The target, UPF0102 protein H0W16_04195 from Actinomycetota: MNHGERAAARHYRLRGYRIVGANVRAGGHELDLVVRRGRRLVFVEVKERARDGFGGAAGAVDREKRRRVRRAAASWMQANPESAELEIGFEVAAITDGRLERLAFDMLEE

The starting binder, a nanobody (VHH): QVQLVESGGGLVQPGGSLRLSCAASGFFIDFFTMNWVRQPPGKGLEWVSDINMIGNTTTYADSVEGRFTIIRDNDKKMVYLQMTSLKTEDTAVYYCARGPTPYGRPPSIDELDYEGQGTQVTVSS

The two are predicted to dock like this:
């Protein structure tokens, strides 16, 4: 894992999540983190954004990246069928100057 | 926008077979439990079947178990209901319905999202 991914993993662990996958290849795409807390499973994309703020990490998750993350998540769930019973979420862990922001993003509607 | 379009209904004799289709658009069905629900003439909605997000767990109402099969094809965004050994009491309008996300328990019939017009199935001699 890179520095940003280690920072994100620490952030989620401090909030009661377990890391159930890191840098996982699924559906032709690499998922940065897969984290679980109780019945909630979250697919996390880690993004470091420029200090100048252009295109911030939330703005950097474009439609095509969202499609890839969805496909990877769906493929991961096929390989991990117990996940079909969990509450599924998608988040960006946006890191600017070492500060981490969690941003939920809508992956369910086109 | 979210759409569910049911088709494949018709008139069939008792003992016959029919396959219903549900075409989904505007969302990624991979992340939803999908359901069939029916409304017999002059009656309320009756839950028929569901299938989990990946298709490896299905459940059925007692009245249809062993005769109906729910199937999903996430790549094609399709849900099907294969019906066999049809009875006159299967006569109803059939609706495809999206379950809630998160999936943690079987939803009640009130928690389902109904977007389509339904498809009429009539089982008559």
């Amino acid at each position: 894992m890179n520095h940003g991914e280690r920072a994100a993993a620490r952030h989620y662990r401090l909030r009661g999540y377990r890391i159930v996958g890191a840098n996982v290849r699924a559906g032709g795409h690499e998922l940065d983190l897969v984290v679980r807390r109780g019945r909630r499973l979250v697919f996390v994309e880690v993004k470091e954004r420029a200090r100048d703020g252009f295109g911030g990490a939330a703005g950097a998750v474009d439609r095509e990246k969202r499609r890839r993350v969805r496909r990877a998540a769906a493929s991961w769930m096929q390989a991990n069928p117990e996940s079909a019973e969990l509450e599924i979420g998608f988040e960006v862990a946006a890191i600017t100057d070492g500060r981490l922001e969690r941003l939920a993003f809508d992956m369910l509607e086109e | 926008q979210v759409q569910l379009v049911e088709s494949g209904g018709g008139l069939v004799q008792p003992g016959g077979s029919l396959r219903l289709s549900c075409a989904a658009s505007g969302f990624f069905i991979d992340f939803f439990t999908m359901n069939w629900v029916r409304q017999p003439p002059g009656k309320g909605l009756e839950w028929v079947s569901d299938i989990n997000m990946i298709g490896n767990t299905t459940t059925y109402a007692d009245s249809v178990e062993g005769r109906f099969t729910i199937i999903r094809d996430n790549d094609k965004k399709m849900v099907y209901l294969q019906m066999t050994s049809l009875k006159t009491e299967d006569t109803a309008v059939y609706y495809c319905a999206r379950g809630p996300t998160p999936y943690g328990r079987p939803p009640s019939i009130d928690e389902l999202d109904y977007e389509g017009q339904g498809t009429q199935v009539t089982v008559s001699s």

The site on the target combined a helical surface (Arg70, Ala73, Ala74, Met77, Gln78, Pro81, Ala84), a strand (Glu87, Ile88, Phe90) and the C-terminal tail (Met107 to Glu110). The binder's first antigen-binding loop, CDR1, reached from the helical surface to the tail, CDR2 lay around target Met77 and Ala84, and CDR3 approached the strand. Residues are numbered sequentially along each chain, not by an antibody scheme. All structures and binding effects here were predicted by computation, not measured in a laboratory.

The first mutant carried Pro102Gly in CDR3, where the proline had rested against target Glu87. Against the target, the glycine form was predicted to perform better than the starting design. Gly102 only grazed target Leu86 and Glu87, so the gain may have come from releasing proline's constraint on the backbone. The mutation was carried forward.

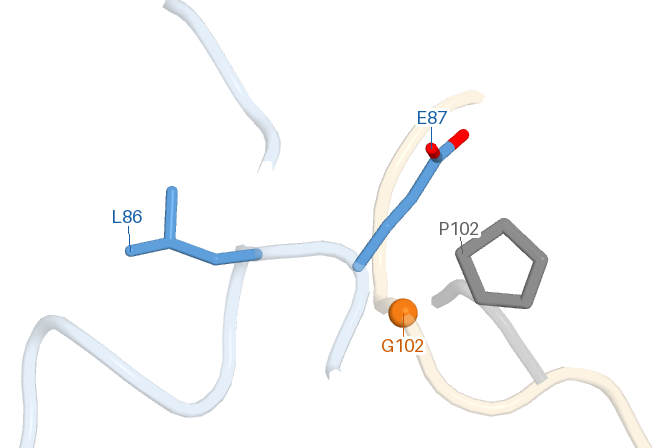
Pro102Gly beside target Leu86 and Glu87, with the old side chain in gray, the new one in orange and target residues in blue. In every panel, a dashed line is a polar contact in that particular model; the discussion ignores those that don't recur across predictions.

Phe28Tyr added a hydroxyl to a CDR1 residue that lay against target Arg70, Leu108 and Glu110 and shared a backbone hydrogen bond with Leu108. Predicted affinity for the target worsened sharply, and the mutation was dropped. The mutant could not be placed reliably on the target. Perhaps the hydroxyl lacked room or a hydrogen-bonding partner.

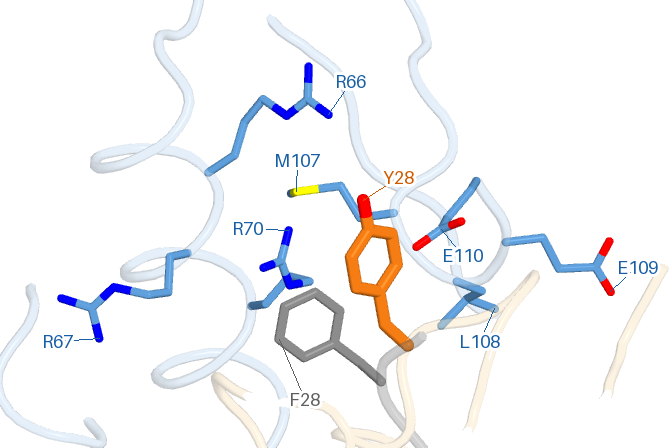
Phe28Tyr among target Arg67, Arg70, Leu108 and Glu110.

Phe31Ala, Phe32Met and Gly104Tyr came together. Binder Phe31 had nestled among target Arg70, Ala73, Ala74, Met77, Phe90 and Leu108, while Phe32 touched target Leu108 and Gly104 brushed target Arg39 and Glu85. The bottom line was much poorer predicted binding, and none was kept. No dependable pose emerged. Shrinking Phe31 to a methyl group plausibly left a hydrophobic cavity, although its effect was not isolated.

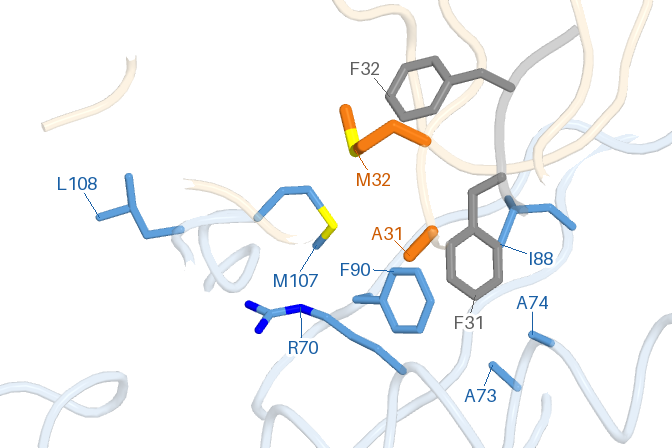
Phe31Ala and Phe32Met near target Arg70, Ala74, Phe90 and Leu108.

The next mutant combined Gly26Asn, Asp30Glu and Ile54Met. Binder Gly26 had made a backbone hydrogen bond to target Glu110, Asp30 had met target Ala74, and Ile54 had covered target Gln78, Pro81 and Ala84. This form was computed to perform far worse than the best design so far and was set aside. Its placement was uncertain. The longer side chains at 30 and 54 may have fitted the helical surface poorly.

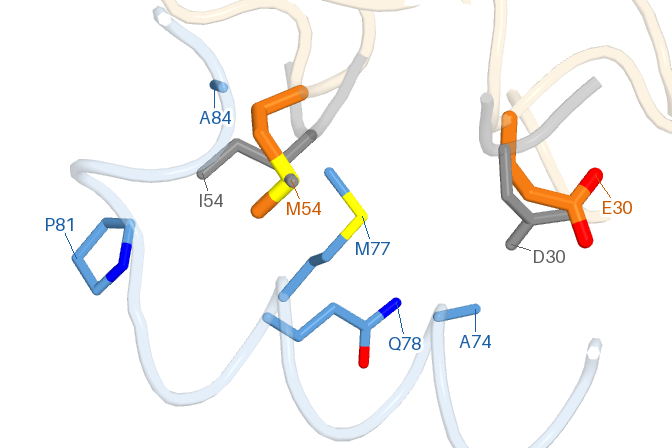
Ile54Met and Asp30Glu along target Ala74, Met77, Gln78, Pro81 and Ala84.

Phe27Ala, Phe31Leu and Gly102Glu changed, respectively, a ring lying on target Glu109, the ring beside target Met77 and Phe90, and the glycine near target Glu87. Modelled affinity fell steeply, so the trio was discarded. With no trustworthy pose to inspect, both lost aromatic surface and repulsion between the new glutamate and target Glu87 remained possible causes.

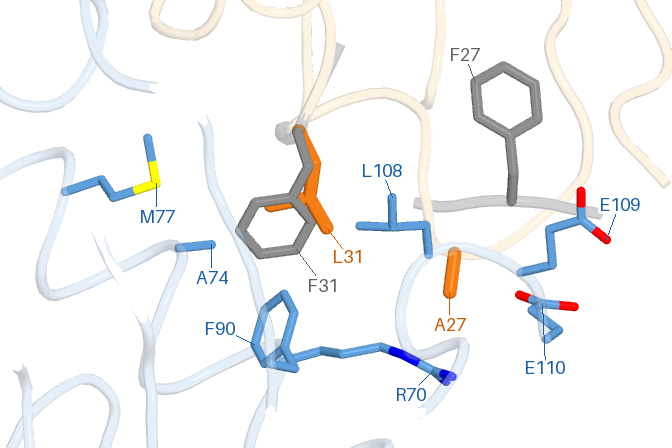
Phe31Leu and Phe27Ala laid onto the earlier design's pose, near target Met77, Phe90, Leu108 and Glu109.

Phe28Tyr returned with Ile54Leu and Tyr103Arg. Binder Phe28 had bridged target Arg70 and the tail, Ile54 had sat by target Pro81, and Tyr103 had skimmed target Arg39 and Ala84 to Leu86. The result was far poorer predicted binding, with no settled pose, and the set was dropped. Phe28Tyr had caused a large loss alone, so this said little about its companions.

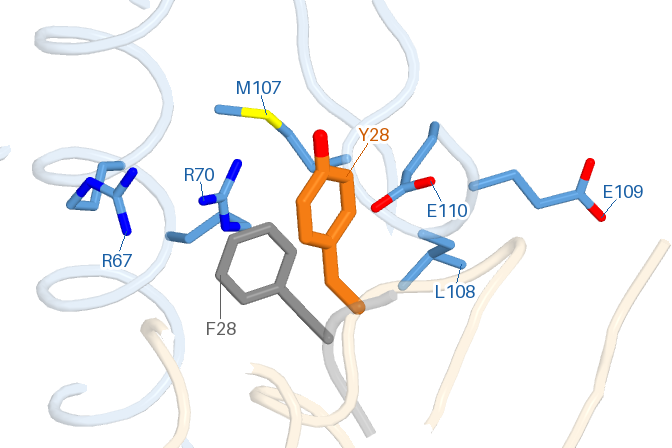
Phe28Tyr with target Arg67, Arg70 and Met107 to Glu110.

Met53Phe altered a CDR2 side chain that lay among target Met77, Ala84 and Ile88. Against the target, the phenylalanine form was predicted to do far worse, and methionine stayed. The new contacts could not be established. Both residues are hydrophobic, which suggested a problem of shape: a rigid ring may not fit where a slender, flexible chain can.

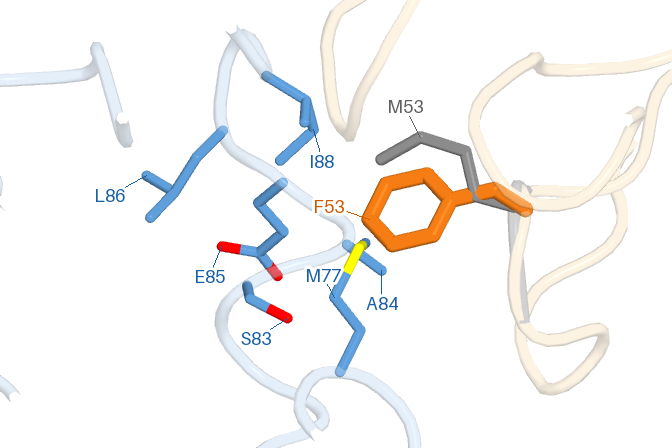
Met53Phe laid onto the earlier design's pose, beside target Met77, Ala84 and Ile88.

Gly26Asp, Phe31Met and Arg98Lys were made together. Binder Gly26 had bonded to the backbone of target Glu110, Phe31 had sat between helix, strand and tail, and Arg98 had lightly touched target Glu109. Expected affinity worsened greatly, and all three were left behind. The binding geometry was unresolved. An added negative charge near the acidic tail or the loss of the ring at 31 could have contributed.

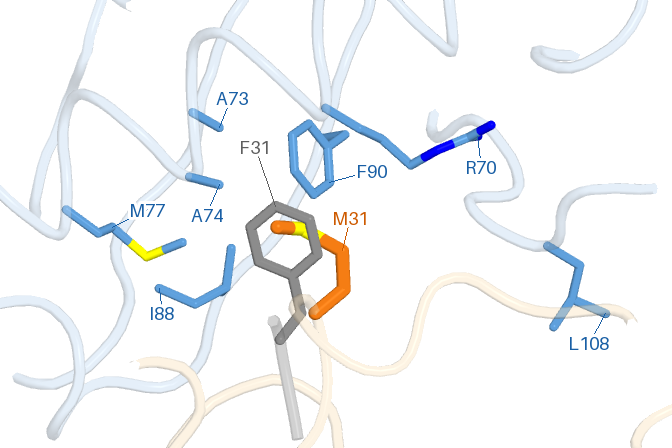
Phe31Met among target Arg70, Ala73, Met77, Phe90 and Leu108.

Ile29Phe, Thr101Ser and Asp110Ser involved little of the interface. Binder Ile29 and Asp110 had no persistent target contact, and Thr101 only brushed target Glu87, Ile88 and Leu108. The bottom line was much weaker computed binding, and the mutant was rejected. It had no reliable pose, and the old contacts did not explain the loss. A change in the binder's own loop structure was one possibility.

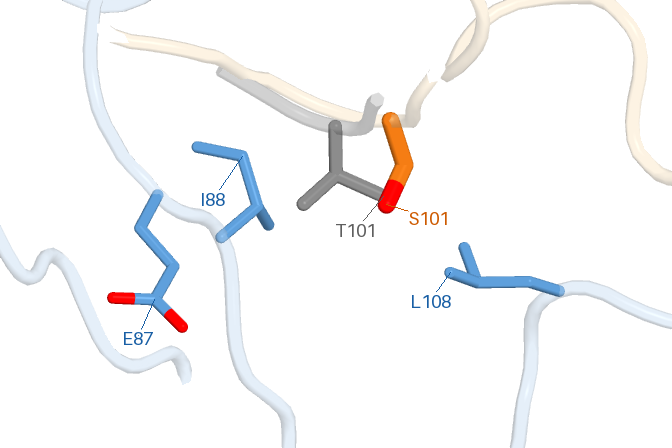
Thr101Ser near target Glu87, Ile88 and Leu108.

Asn52Phe replaced a small polar CDR2 residue that had made only glancing contact with target Ala84. This form was predicted to perform far worse than the best design so far and was not retained. Its position on the target was uncertain. Asparagine often supports turns through local hydrogen bonds, so the bulky replacement may have distorted the loop carrying binder residues 53 and 54.

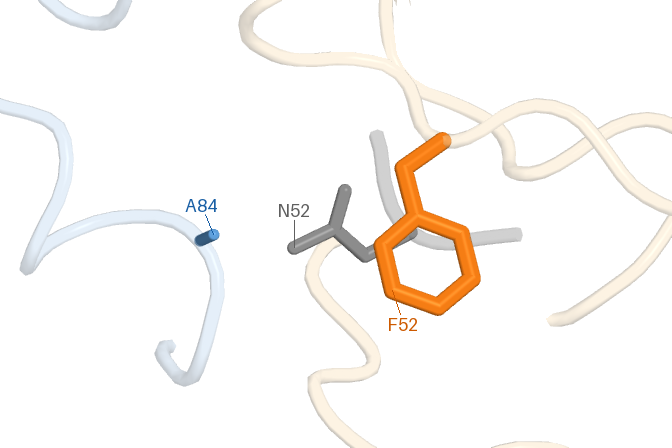
Asn52Phe beside target Ala84.

Another mutant joined Phe28Tyr, Phe32Tyr and Tyr103Arg. Both phenylalanines had leaned on target Leu108, while Tyr103 lay loosely by target Arg39 and Glu85. Predicted affinity dropped heavily, no convincing pose was found, and the set was discarded. Again Phe28Tyr could have accounted for the loss, leaving the other two mutations unjudged.

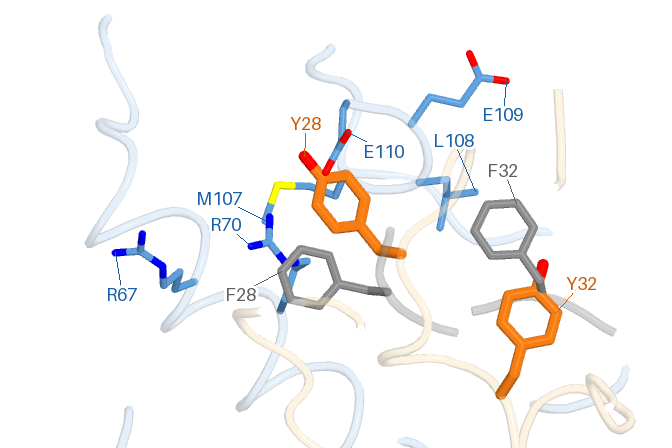
Phe28Tyr and Phe32Tyr near target Arg70, Met107 and Leu108.

Phe27Arg, Phe28Leu and Asn56Asp followed. The two binder rings had lain along target Leu108 to Glu110, with Phe28 also meeting target Arg70, and Asn56 had just reached target Pro81. The verdict was far poorer modelled binding, and nothing was kept. New contacts could not be assigned, but removing two neighbouring rings may have deprived the tail of a broad surface to rest on.

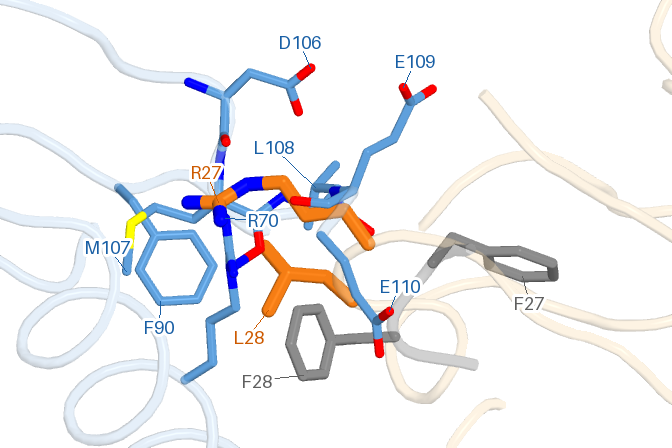
Phe28Leu and Phe27Arg laid onto the earlier design's pose, by target Arg70, Leu108, Glu109 and Glu110.

Phe28Gln, Gly102Trp and Tyr103His changed the ring between target Arg70 and the tail, along with two CDR3 residues in light contact around target Leu86. Against the target, this form was computed to fare far worse and was dropped. It could not be positioned with confidence. Polar glutamine was probably a poor substitute for the ring, though the CDR3 mutations could also have mattered.

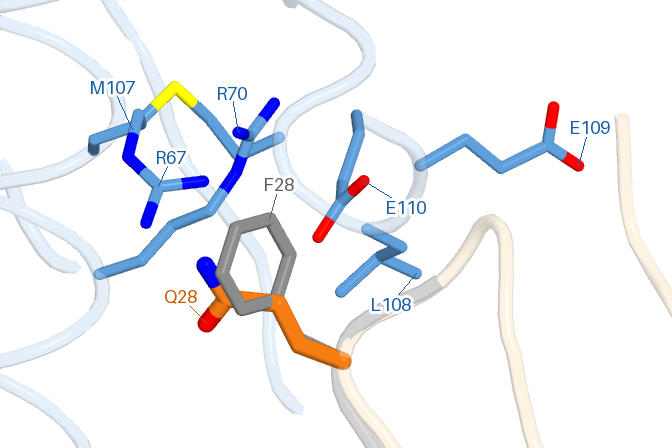
Phe28Gln laid onto the earlier design's pose, among target Arg67, Arg70, Leu108 and Glu110.

Gly26Phe put a large side chain on the binder residue whose backbone bonded to target Glu110. Predicted affinity was roughly maintained, and glycine was retained. In the mutant, the backbone bond from residue 26 moved to target Glu109, and that from binder Phe28 moved from target Leu108 to Met107. Binder Phe27 shifted onto target Leu108, Phe31 gained target Met107, and Val2 lost target Glu109. The tail appeared to have slid by one residue, trading one set of contacts for a comparable one.

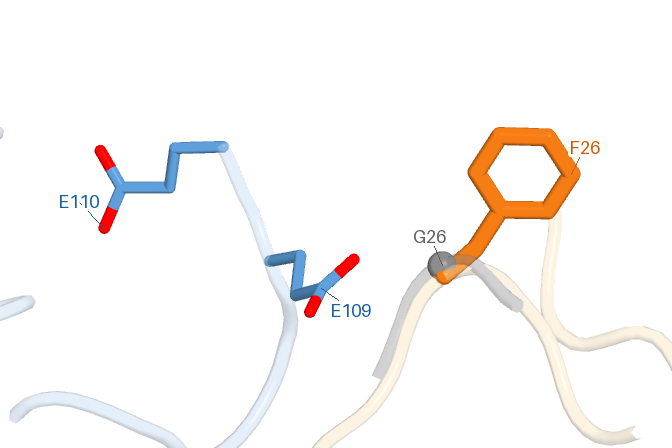
Gly26Phe beside target Glu109 and Glu110.

Phe32Ile, Met53Lys and Gly102Tyr were introduced together. Binder Phe32 had touched target Leu108, Met53 had lain among target Met77, Ala84 and Ile88, and Gly102 had grazed target Leu86 and Glu87. The bottom line was greatly improved predicted binding, and all three were carried forward.

Lys53 kept contact with target Met77 and Ile88 and added hydrogen bonds to the backbone of target Ala84 and Leu86. Lysine plausibly suited this spot because its hydrocarbon stem packs much like methionine while its amino group donates to carbonyl oxygens. Ile32 met target Met107, and the tail again shifted, pairing target Glu109 with binder Gly26 and target Met107 and Leu108 with binder Phe27. Tyr102 made no lasting contact. This mutant alone could not apportion the credit.

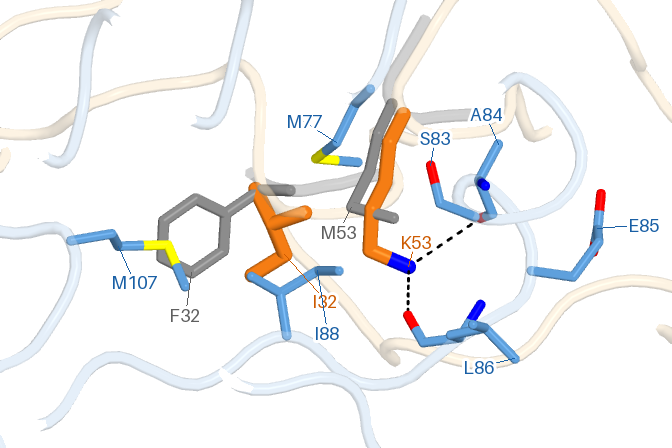
Met53Lys and Phe32Ile with target Met77, Ala84, Leu86, Ile88 and Met107.

Ile54Glu changed the CDR2 residue resting on target Met77, Gln78, Pro81 and Ala84. The glutamate form was predicted to perform far worse than the best design so far, so isoleucine stayed. No credible pose remained. A carboxylate on this largely nonpolar patch would probably lose its surrounding water without gaining a compensating partner.

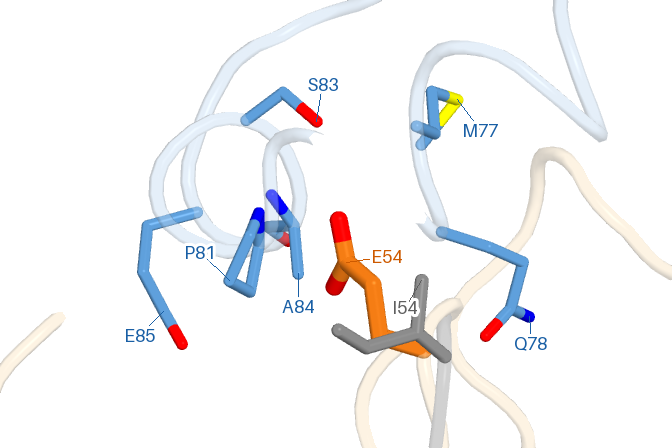
Ile54Glu laid onto the earlier design's pose, against target Met77, Gln78, Pro81 and Ala84.

Tyr103Arg was then made alone, at a point when the tyrosine lay against target Glu85. Predicted affinity for the target improved, and the mutation was kept. Arg103 only brushed target Arg39 and Glu85, so direct contacts did not explain the gain, although longer-range attraction to target Glu85 and Glu87 might have contributed. Its earlier appearances had both been alongside Phe28Tyr, which could have masked any benefit.

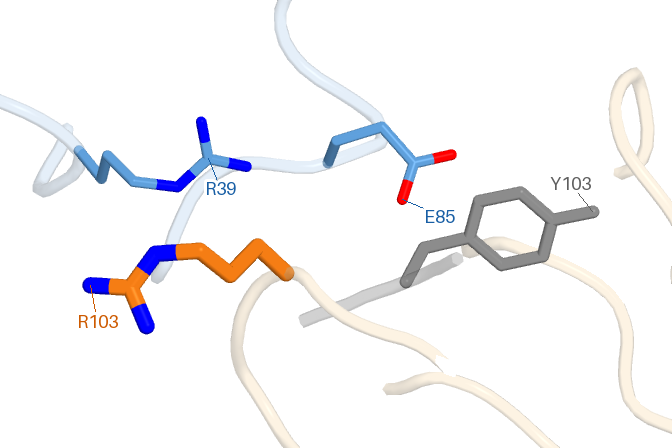
Tyr103Arg near target Arg39 and Glu85.

Lys53Met restored methionine where lysine had touched target Met77, Ala84 and Ile88 and bonded to the backbone of Ala84 and Leu86. The result was poorer predicted binding, and lysine stayed. Methionine preserved the packing but lost those hydrogen bonds. The tail also slipped back, with binder Phe28 bonding to target Leu108 instead of Met107 and binder Gly26 losing its bond to target Glu109. This reversal isolated a contribution from Lys53, probably through its amino group.

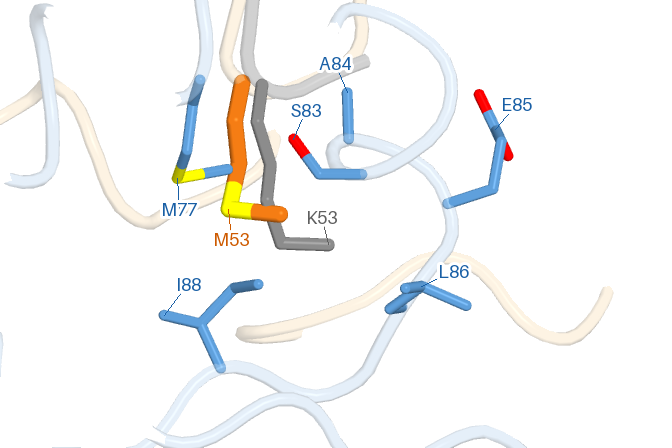
Lys53Met among target Met77, Ala84, Leu86 and Ile88.

The best design overall differed from the start by Phe32Ile, Met53Lys, Pro102Tyr and Tyr103Arg. It was predicted to bind far better, with a confidently modelled interface.

Its sequence: QVQLVESGGGLVQPGGSLRLSCAASGFFIDFITMNWVRQPPGKGLEWVSDINKIGNTTTYADSVEGRFTIIRDNDKKMVYLQMTSLKTEDTAVYYCARGPTYRGRPPSIDELDYEGQGTQVTVSS

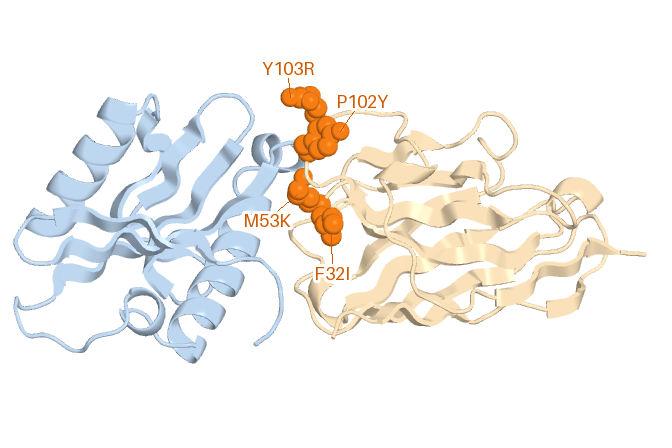
The whole final complex, with the target in pale blue, the binder in pale orange and side chains that differ from the start as orange spheres.

Taken together, the predictions favored an aromatic CDR1. Binder Phe31 lay among target Arg70, Ala73, Ala74, Met77, Ile88, Phe90 and Met107. Binder Phe27 and Phe28 held the tail, helped by backbone hydrogen bonds from residues 26 and 28, Ile32 against target Met107, and a salt bridge from binder Lys77 to target Glu109. Of the three rings, only Phe28 was tested alone, so the case for the others rested on contacts and combined mutations.

In CDR2, the predictions favored a slender chain with a hydrogen-bond donor at its tip, Lys53, flanked by hydrophobic Ile54 and by small, polar Asn52, which in the best design bonded to target Glu85. CDR3 did better with arginine than tyrosine at 103, and accepted glycine or tyrosine at 102, the tyrosine ultimately resting on target Glu87. The changes they most clearly advised against were a hydroxyl on the ring at 28, phenylalanine at 52 or 53, and a negative charge at 54.